# A nanobody against a tRNA-binding domain, swap by swap

The starting design was a 124-residue nanobody (VHH) set against the tRNA-binding domain of methionine–tRNA ligase from Thermus thermophilus.

Target sequence: DFAKVELRVAEVLAAEKHPNADRLLVLRLSLGNEERTVVSGIAKWYRPEELVGKKVVLVANLKPAKLRGIESQGMILAAQEGEALALVTVEGEVPPGAVVK

Starting design: EVQLLESGGGEVQPGGSLRLSCAASGFTFSDYDMSWYRQAPGKQREWVSYIFADGKTNYAESVKGRFTISRDNAKNTLYLQMSSLRAEDTAVYYCAKSNYGGSLADQGPTKLVWGQGTLVTVKP

Computed backbone of the complex, before any changes:
Amino acid sequence: DFAKVELRVAEVLAAEKHPNADRLLVLRLSLGNEERTVVSGIAKWYRPEELVGKKVVLVANLKPAKLRGIESQGMILAAQEGEALALVTVEGEVPPGAVVK
Amino acid sequence: EVQLLESGGGEVQPGGSLRLSCAASGFTFSDYDMSWYRQAPGKQREWVSYIFADGKTNYAESVKGRFTISRDNAKNTLYLQMSSLRAEDTAVYYCAKSNYGGSLADQGPTKLVWGQGTLVTVKP
């Protein structure tokens, strides 16, 4: 096995456009007992208001990185083909913080 | 030390209303976003509502239109006005201090700071 990537279900509590980058959104995510900020390059496809309440899949064990001055504490998964992009989610009911395998 | 104390829970009939309060101390309340979560018996804690330091609000779909989150920064108090209560709203309600305020400051992952909870029971 390569080093395990830790995938968790997260819920979007808030989203805003990044103040310094047109293509980035800043998301506040809940993992249940923990809160994360993630910066994601999905602004072309998603408006902040439509993200609130959505479940997403988070890569939870990445080292934090600054993106245009804001620290990102993980990465959310998206599927992309050409100009189309869609966020990866869970079909059923699982709580934020659930492990994705 | 951050302290959060919820109050206002109790028994209510279906369709009834309650207002929850959360008294906050140990931090500059007006600088931080706040949220409500709830935990029903045998279930995981779930997000209910989020309020920004500047007063903007977000709600989980299951409570939208029925619950209103608000804050009084002068009194360091967070509120949740609940109306049209249903049996599925029965839960212990917790207020939580977010790691975020009016700016999107970069900080590492943080466990949420929780209050003790206040029980809301909606009779069948």

All structures and binding outcomes described here were computed, and none was measured. Residues are numbered sequentially along each chain, without an antibody numbering scheme. Target residues are always identified as such, and all others belong to the binder.

The nanobody lay across a face of the target built mostly from strands. Framework residue W47, with Y50 and F52 of CDR2, covered a patch around target L13 and A14, while N58 hydrogen-bonded to the backbone of target L13. In CDR1, D33 formed a salt bridge with target R28. The framework also contributed Y37, bonded to target S30, and Q44, resting on target P95.

CDR3 supplied the rest. Y100 lay against target R28 and T37, L104 against target E16 and V26, and P109 against target R36 and Q73. S98 and N99 hydrogen-bonded to target E35, and the backbones of T110 and L112 paired with those of target E35 and N33.

## Step 1: G101E

When it came to G101E, predicted binding stayed about where it was. This CDR3 position had no lasting contact with the target as either glycine or glutamate, which probably explains why it could absorb a larger, charged side chain. Some contacts appeared elsewhere, including a bond from the S103 backbone to target R28, but the starting design remained the best design so far.

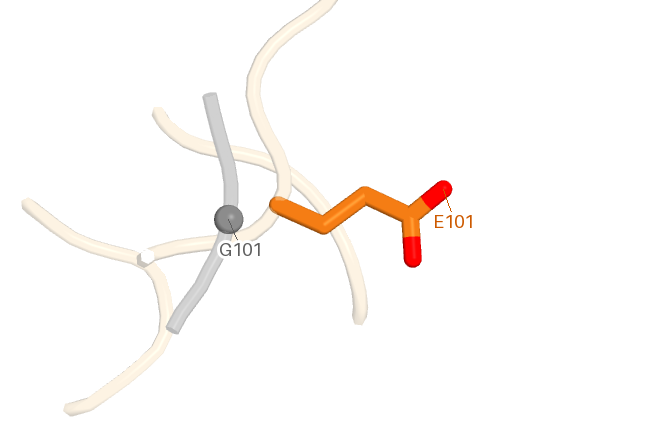
Close-up of G101E, with the old side chain gray and the new one orange; target residues, blue in these views, are too distant to appear here. The close-ups each come from a single predicted structure, whose polar contacts are dashed; the discussion ignores those that don't recur across predictions.

## Step 2: Y50D

Y50D rendered the binder far less potent in the prediction. The CDR2 tyrosine had covered target L13 and A14, and with aspartate there the binder could not be placed reliably. Aspartate is short and costly to strip of water, so it was probably a poor cover for these nonpolar residues. Y50 stayed.

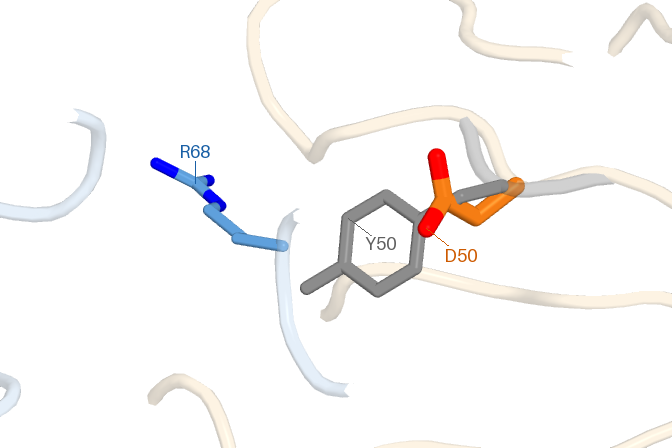
Close-up of Y50D, with the old binder laid onto the new pose and target R68 drawn.

## Step 3: P109Y

The takeaway for P109Y was that modelled binding held steady. Tyrosine kept this CDR3 proline's contacts with target R36 and Q73 and also reached target E34. Y100 gained hydrogen bonds to the target, but T110 lost its backbone pairing with target E35. The gains and the loss may have cancelled, and the swap was not kept.

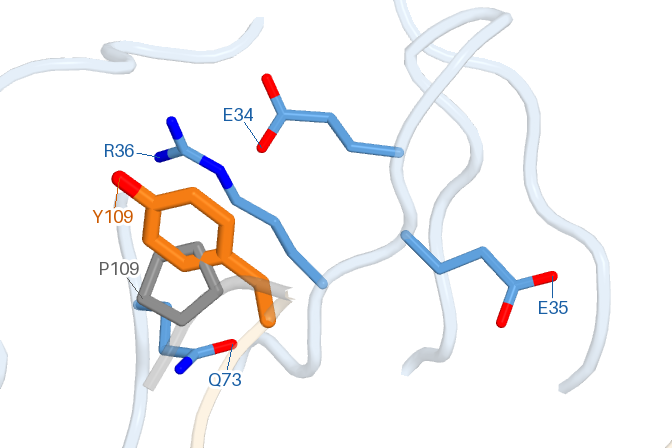
Close-up of P109Y with target E34, E35, R36 and Q73.

## Step 4: L104Y

The flag on L104Y was a large predicted loss of affinity. Leucine had fitted this part of CDR3 against target E16 and V26, whereas the tyrosine variant had no dependable binding arrangement. A plausible reading is that the site accommodates a compact, branched side chain but not a long ring with a polar tip. Leucine was retained.

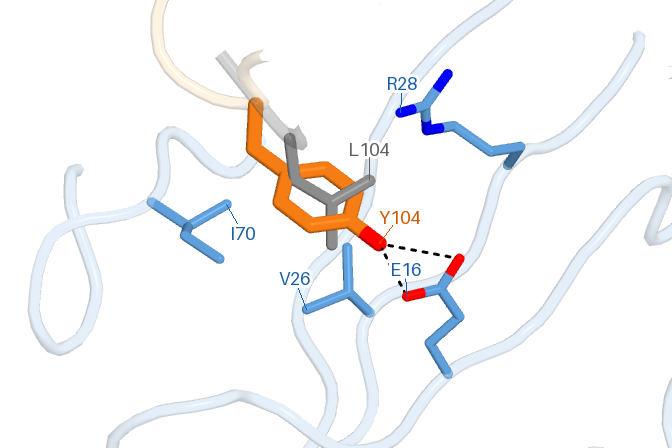
Close-up of L104Y with target E16, V26, R28 and I70.

## Step 5: K111D

Grafting K111D onto the best design so far left its predicted grip essentially unchanged. The CDR3 lysine had only grazed target N33 and E34, and aspartate only grazed target E34. Reversing a charge beside a glutamate might seem costly, but this side chain was probably too loosely engaged to matter. The swap was set aside.

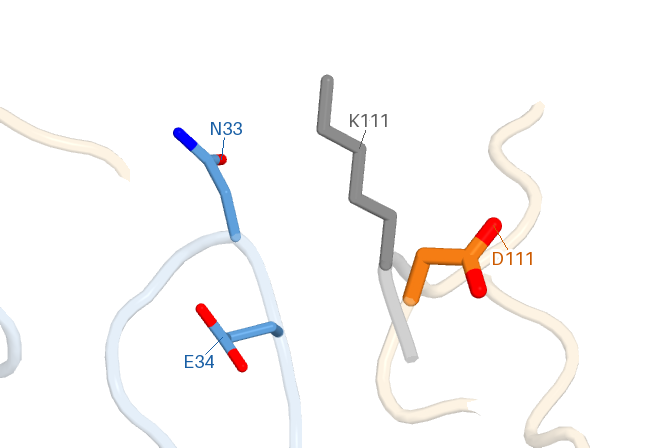
Close-up of K111D with target N33 and E34.

## Step 6: Q107G

Q107G retained about the computed affinity of the best design so far. Glutamine at this CDR3 position had brushed target E71 and Q73, and glycine brushed target T37 and Q73, so there was apparently little to lose. Y100 made additional contact with target E35 and R36, without a net benefit. The starting design still stood.

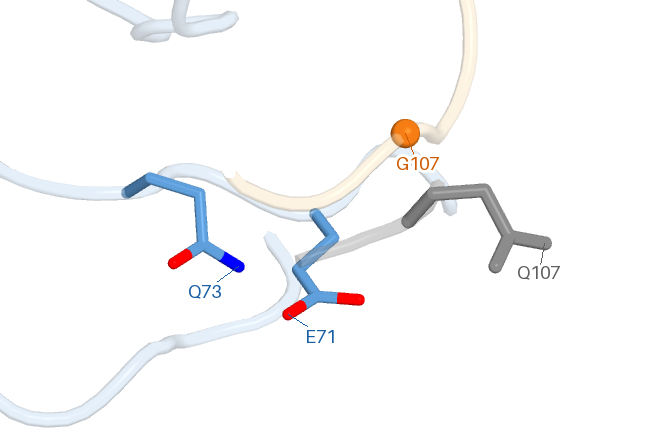
Close-up of Q107G with target E71 and Q73.

## Step 7: D106Q

When it came to D106Q, predicted binding got better. Neither residue at this CDR3 position engaged the target firmly: aspartate skimmed target E71, and glutamine skimmed target R28 and T37. Elsewhere, the L104 backbone bonded to target R28, T110 bonded to target E34 and Y37 met target G32, while D33 lost its salt bridge to target R28.

Removing a negative charge near a target glutamate may have eased repulsion and let the loop settle differently. D106Q was carried forward in the new best design so far.

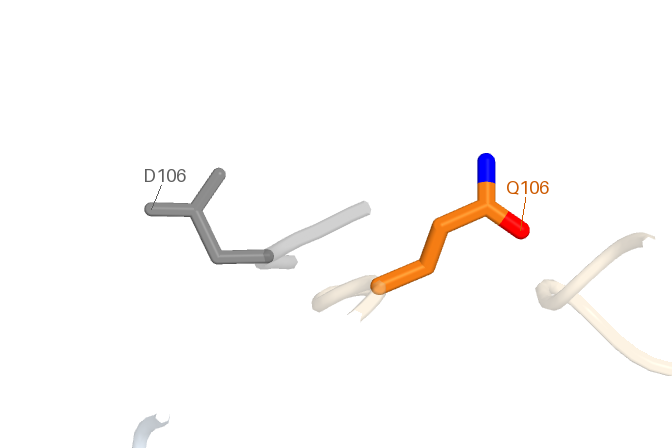
Close-up of D106Q, with the old binder laid onto the new pose and no target residue near enough to draw.

## Step 8: K56R

K56R rendered the binder slightly more potent in the prediction. The CDR2 lysine had no persistent partner, but arginine formed a salt bridge with target E16. Both are positive, so the small gain probably came from arginine's longer reach and its flat guanidinium group, which pairs well with a carboxylate. The best design so far became K56R+D106Q.

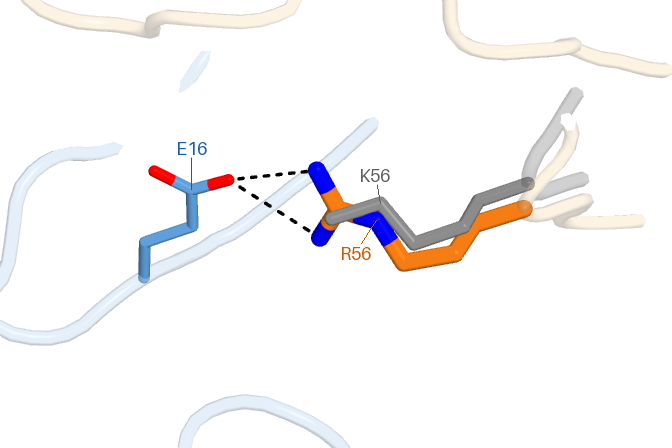
Close-up of K56R with target E16.

## Step 9: Y50G

For Y50G, the takeaway was that modelled binding deteriorated sharply. By now Y50 lay against target L13 and R28 and also hydrogen-bonded to that arginine. Glycine removed both ring and hydroxyl, and no trustworthy placement of the binder emerged. Since aspartate and glycine both fared badly, losing the tyrosine is a likelier shared cause than any unwelcome charge. The swap was dropped.

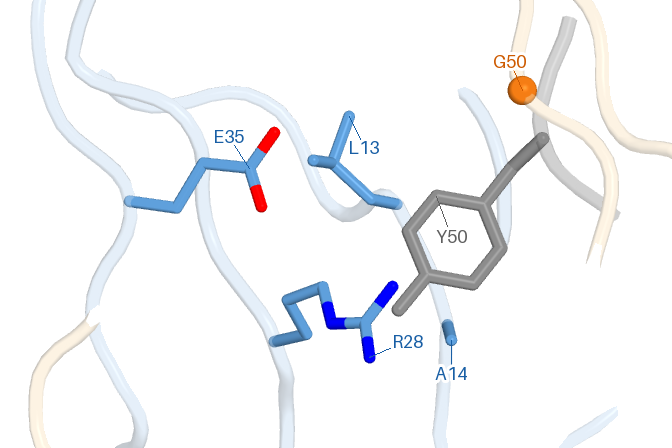
Close-up of Y50G with target L13, A14, R28 and E35.

## Step 10: D33N

D33N was flagged as making little difference to predicted affinity. In the best design so far, this CDR1 aspartate was only just in contact with target R28, and asparagine had no regular partner. S35 and Y37 gained hydrogen bonds to target E35, while Y50 lost its bond to target R28 and Y100 its contact there. The charge at position 33 seemed dispensable at this stage, but the swap offered no advantage and was not kept.

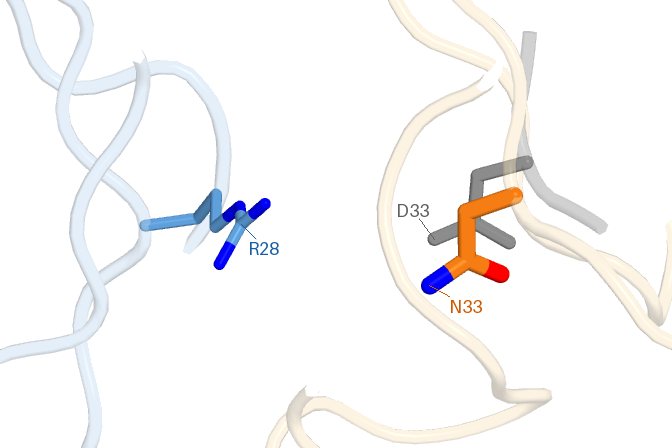
Close-up of D33N with target R28.

## Step 11: T110N

Adding T110N to the best design so far left its computed grip much the same. This CDR3 threonine had hydrogen-bonded to target E34 and rested on target E35, whereas asparagine bonded to target Q73 instead. The backbone pairing with target E35 survived, and one small polar side chain apparently stood in for another. Threonine stayed.

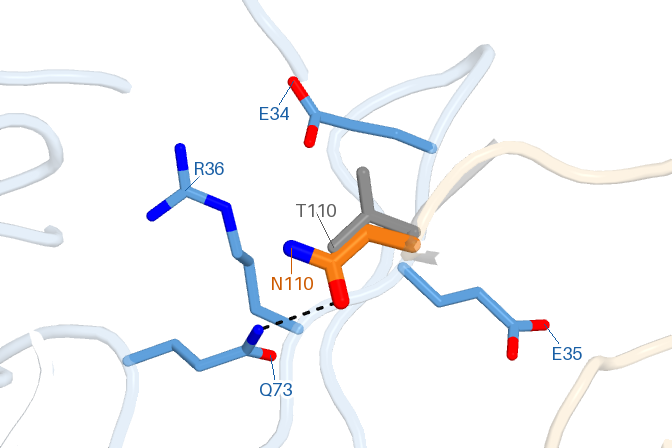
Close-up of T110N with target E34, E35, R36 and Q73.

## Step 12: T110H

With T110H, predicted affinity stood about level with the best design so far. Histidine kept the backbone pairing, lay against target E34, R36 and Q73, and hydrogen-bonded to target R36 and Q73. These richer contacts brought no clear gain, perhaps because polar groups must give up bonds to water before bonding to each other. The swap was not adopted.

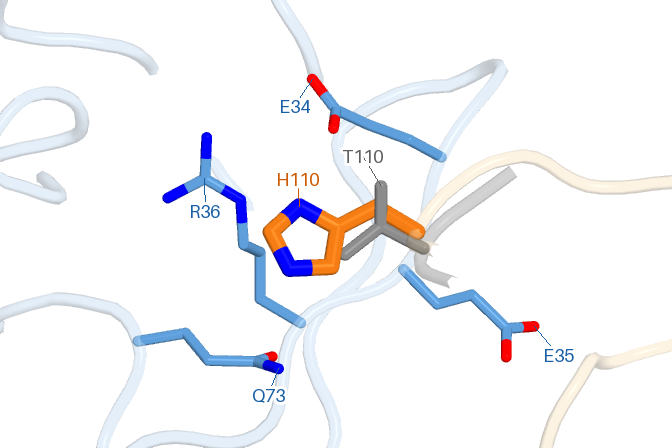
Close-up of T110H with target E34, E35, R36 and Q73.

## Step 13: Q107K

As for Q107K, predicted binding got better. Glutamine had by now settled against target E71, with hydrogen bonds to that residue's backbone and to target Q73. Lysine gave these up and merely grazed target E71. Elsewhere, Y100 gained contact with target R36 and a bond to the backbone of target T37. The backbone bond to target R28 passed from L104 to S103, and T110 lost its bond to target E34.

A positive charge might suit this glutamate-rich surface, or the loop might have settled more favorably, but the lysine's own contacts did not explain the gain. The best design so far became K56R+D106Q+Q107K.

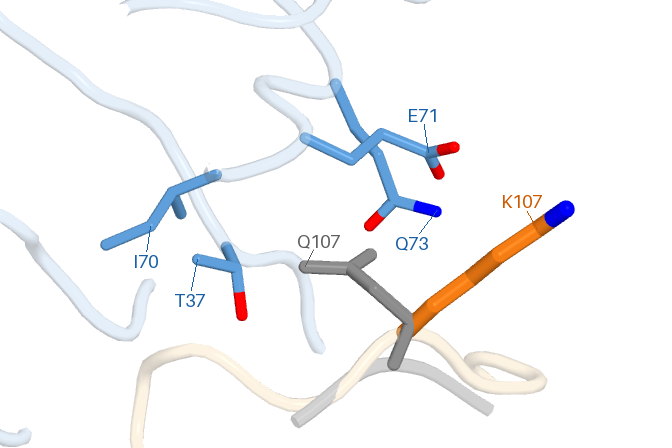
Close-up of Q107K with target T37, I70, E71 and Q73.

## Step 14: A53R

A53R rendered the binder less potent in the prediction. Neither alanine nor arginine at this CDR2 position kept contact with the target. Farther away, W47 lost touch with target V52 and Y100 stopped resting on target E35 and R36, although Q106 gained contacts with target E71 and Q73. A bulky residue beside F52 may have disturbed how the binder sat, but the contacts showed no direct cause. Alanine stayed.

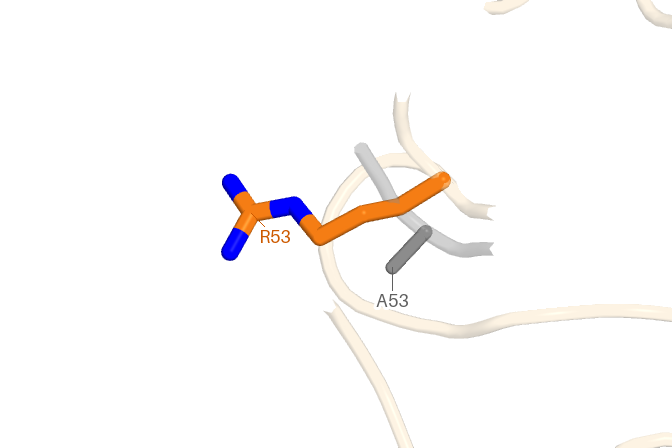
Close-up of A53R, with no target residue near enough to draw.

## Step 15: T110Y

The takeaway for T110Y was that computed binding deteriorated greatly. Tyrosine preserved the backbone pairing with target E35 and lay against target E34, R36 and Q73, as histidine had, though without histidine's additional hydrogen bonds. Meanwhile W47 lost contact with target E11 and V52, and Y100 with target R28.

Since asparagine and histidine had been tolerated in an earlier design, the longer tyrosine may have fitted only by shifting the binder away from other contacts. The swap was discarded.

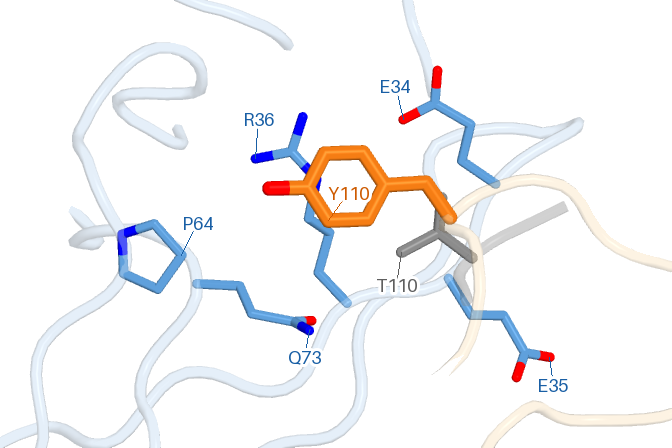
Close-up of T110Y with target E34, E35, R36, P64 and Q73.

## Step 16: K107N

The flag on K107N was little or no change in expected affinity. Asparagine, like lysine, only skimmed target E71. T110 and K111 gained contacts with target E34, while Y100 and S103 lost their bonds to target T37 and R28, respectively. That a neutral residue did about as well argued against charge alone explaining the gain from Q107K. Lysine was kept.

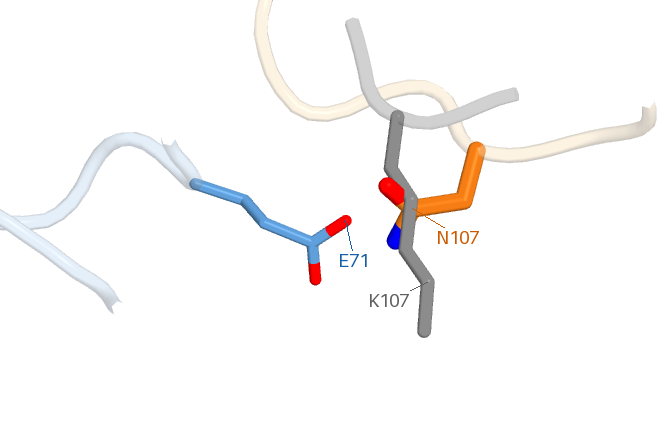
Close-up of K107N with target E71.

## Step 17: K107H

Grafting K107H onto the best design so far left its modelled grip about the same. Histidine sat more fully against target E71 than lysine had, and framework K43 formed a salt bridge with target E93. Against that, Y100 lost its contact with target R36 and its bond to target T37, and S103 its bond to target R28. This looked like an even trade, and lysine stayed.

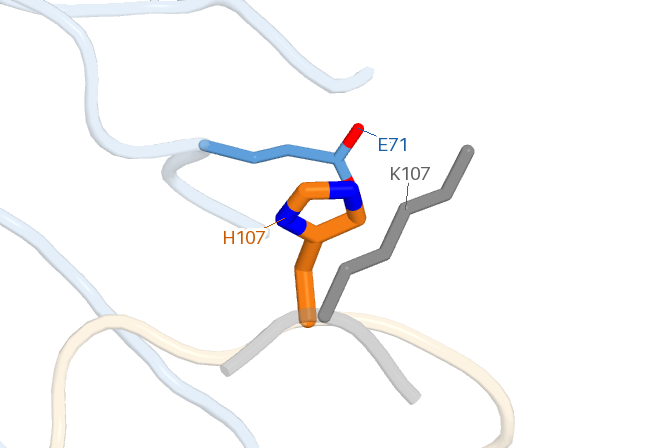
Close-up of K107H with target E71.

## The final design

The best design overall was K56R+D106Q+Q107K. Its predicted binding was far better than that of the starting design, although its interface was modelled with only moderate confidence.

Final sequence: EVQLLESGGGEVQPGGSLRLSCAASGFTFSDYDMSWYRQAPGKQREWVSYIFADGRTNYAESVKGRFTISRDNAKNTLYLQMSSLRAEDTAVYYCAKSNYGGSLAQKGPTKLVWGQGTLVTVKP

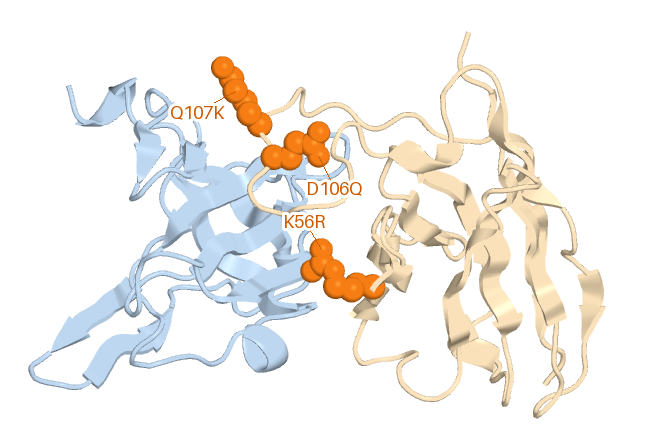
The whole final complex, with the target pale blue, the binder pale orange and the side chains of K56R+D106Q+Q107K as orange spheres.

## What this target wants from a binder

The predictions favored keeping tyrosine at binder position 50, where it covered target L13 and hydrogen-bonded to target R28. They also favored a compact, nonpolar leucine at 104, which ended up nestled among target A14, A15, E16, V26 and R28. W47, F52, N58 and Y100 contributed further contacts, and the backbones of T110 and L112 paired with target E35 and N33. Of that group only position 110 was varied, and it accepted the modestly sized polar residues threonine, asparagine and histidine.

The predicted gains came from positions at the margins: arginine at 56 to reach target E16, neutral glutamine in place of aspartate at 106, and lysine at 107, where asparagine or histidine served about as well.

The predictions argued against removing the tyrosine at 50, putting tyrosine at 104 or 110, or placing arginine at 53. They also gave no reason to chase extra contacts for their own sake, since a side chain that touched more of the target often left modelled binding no better.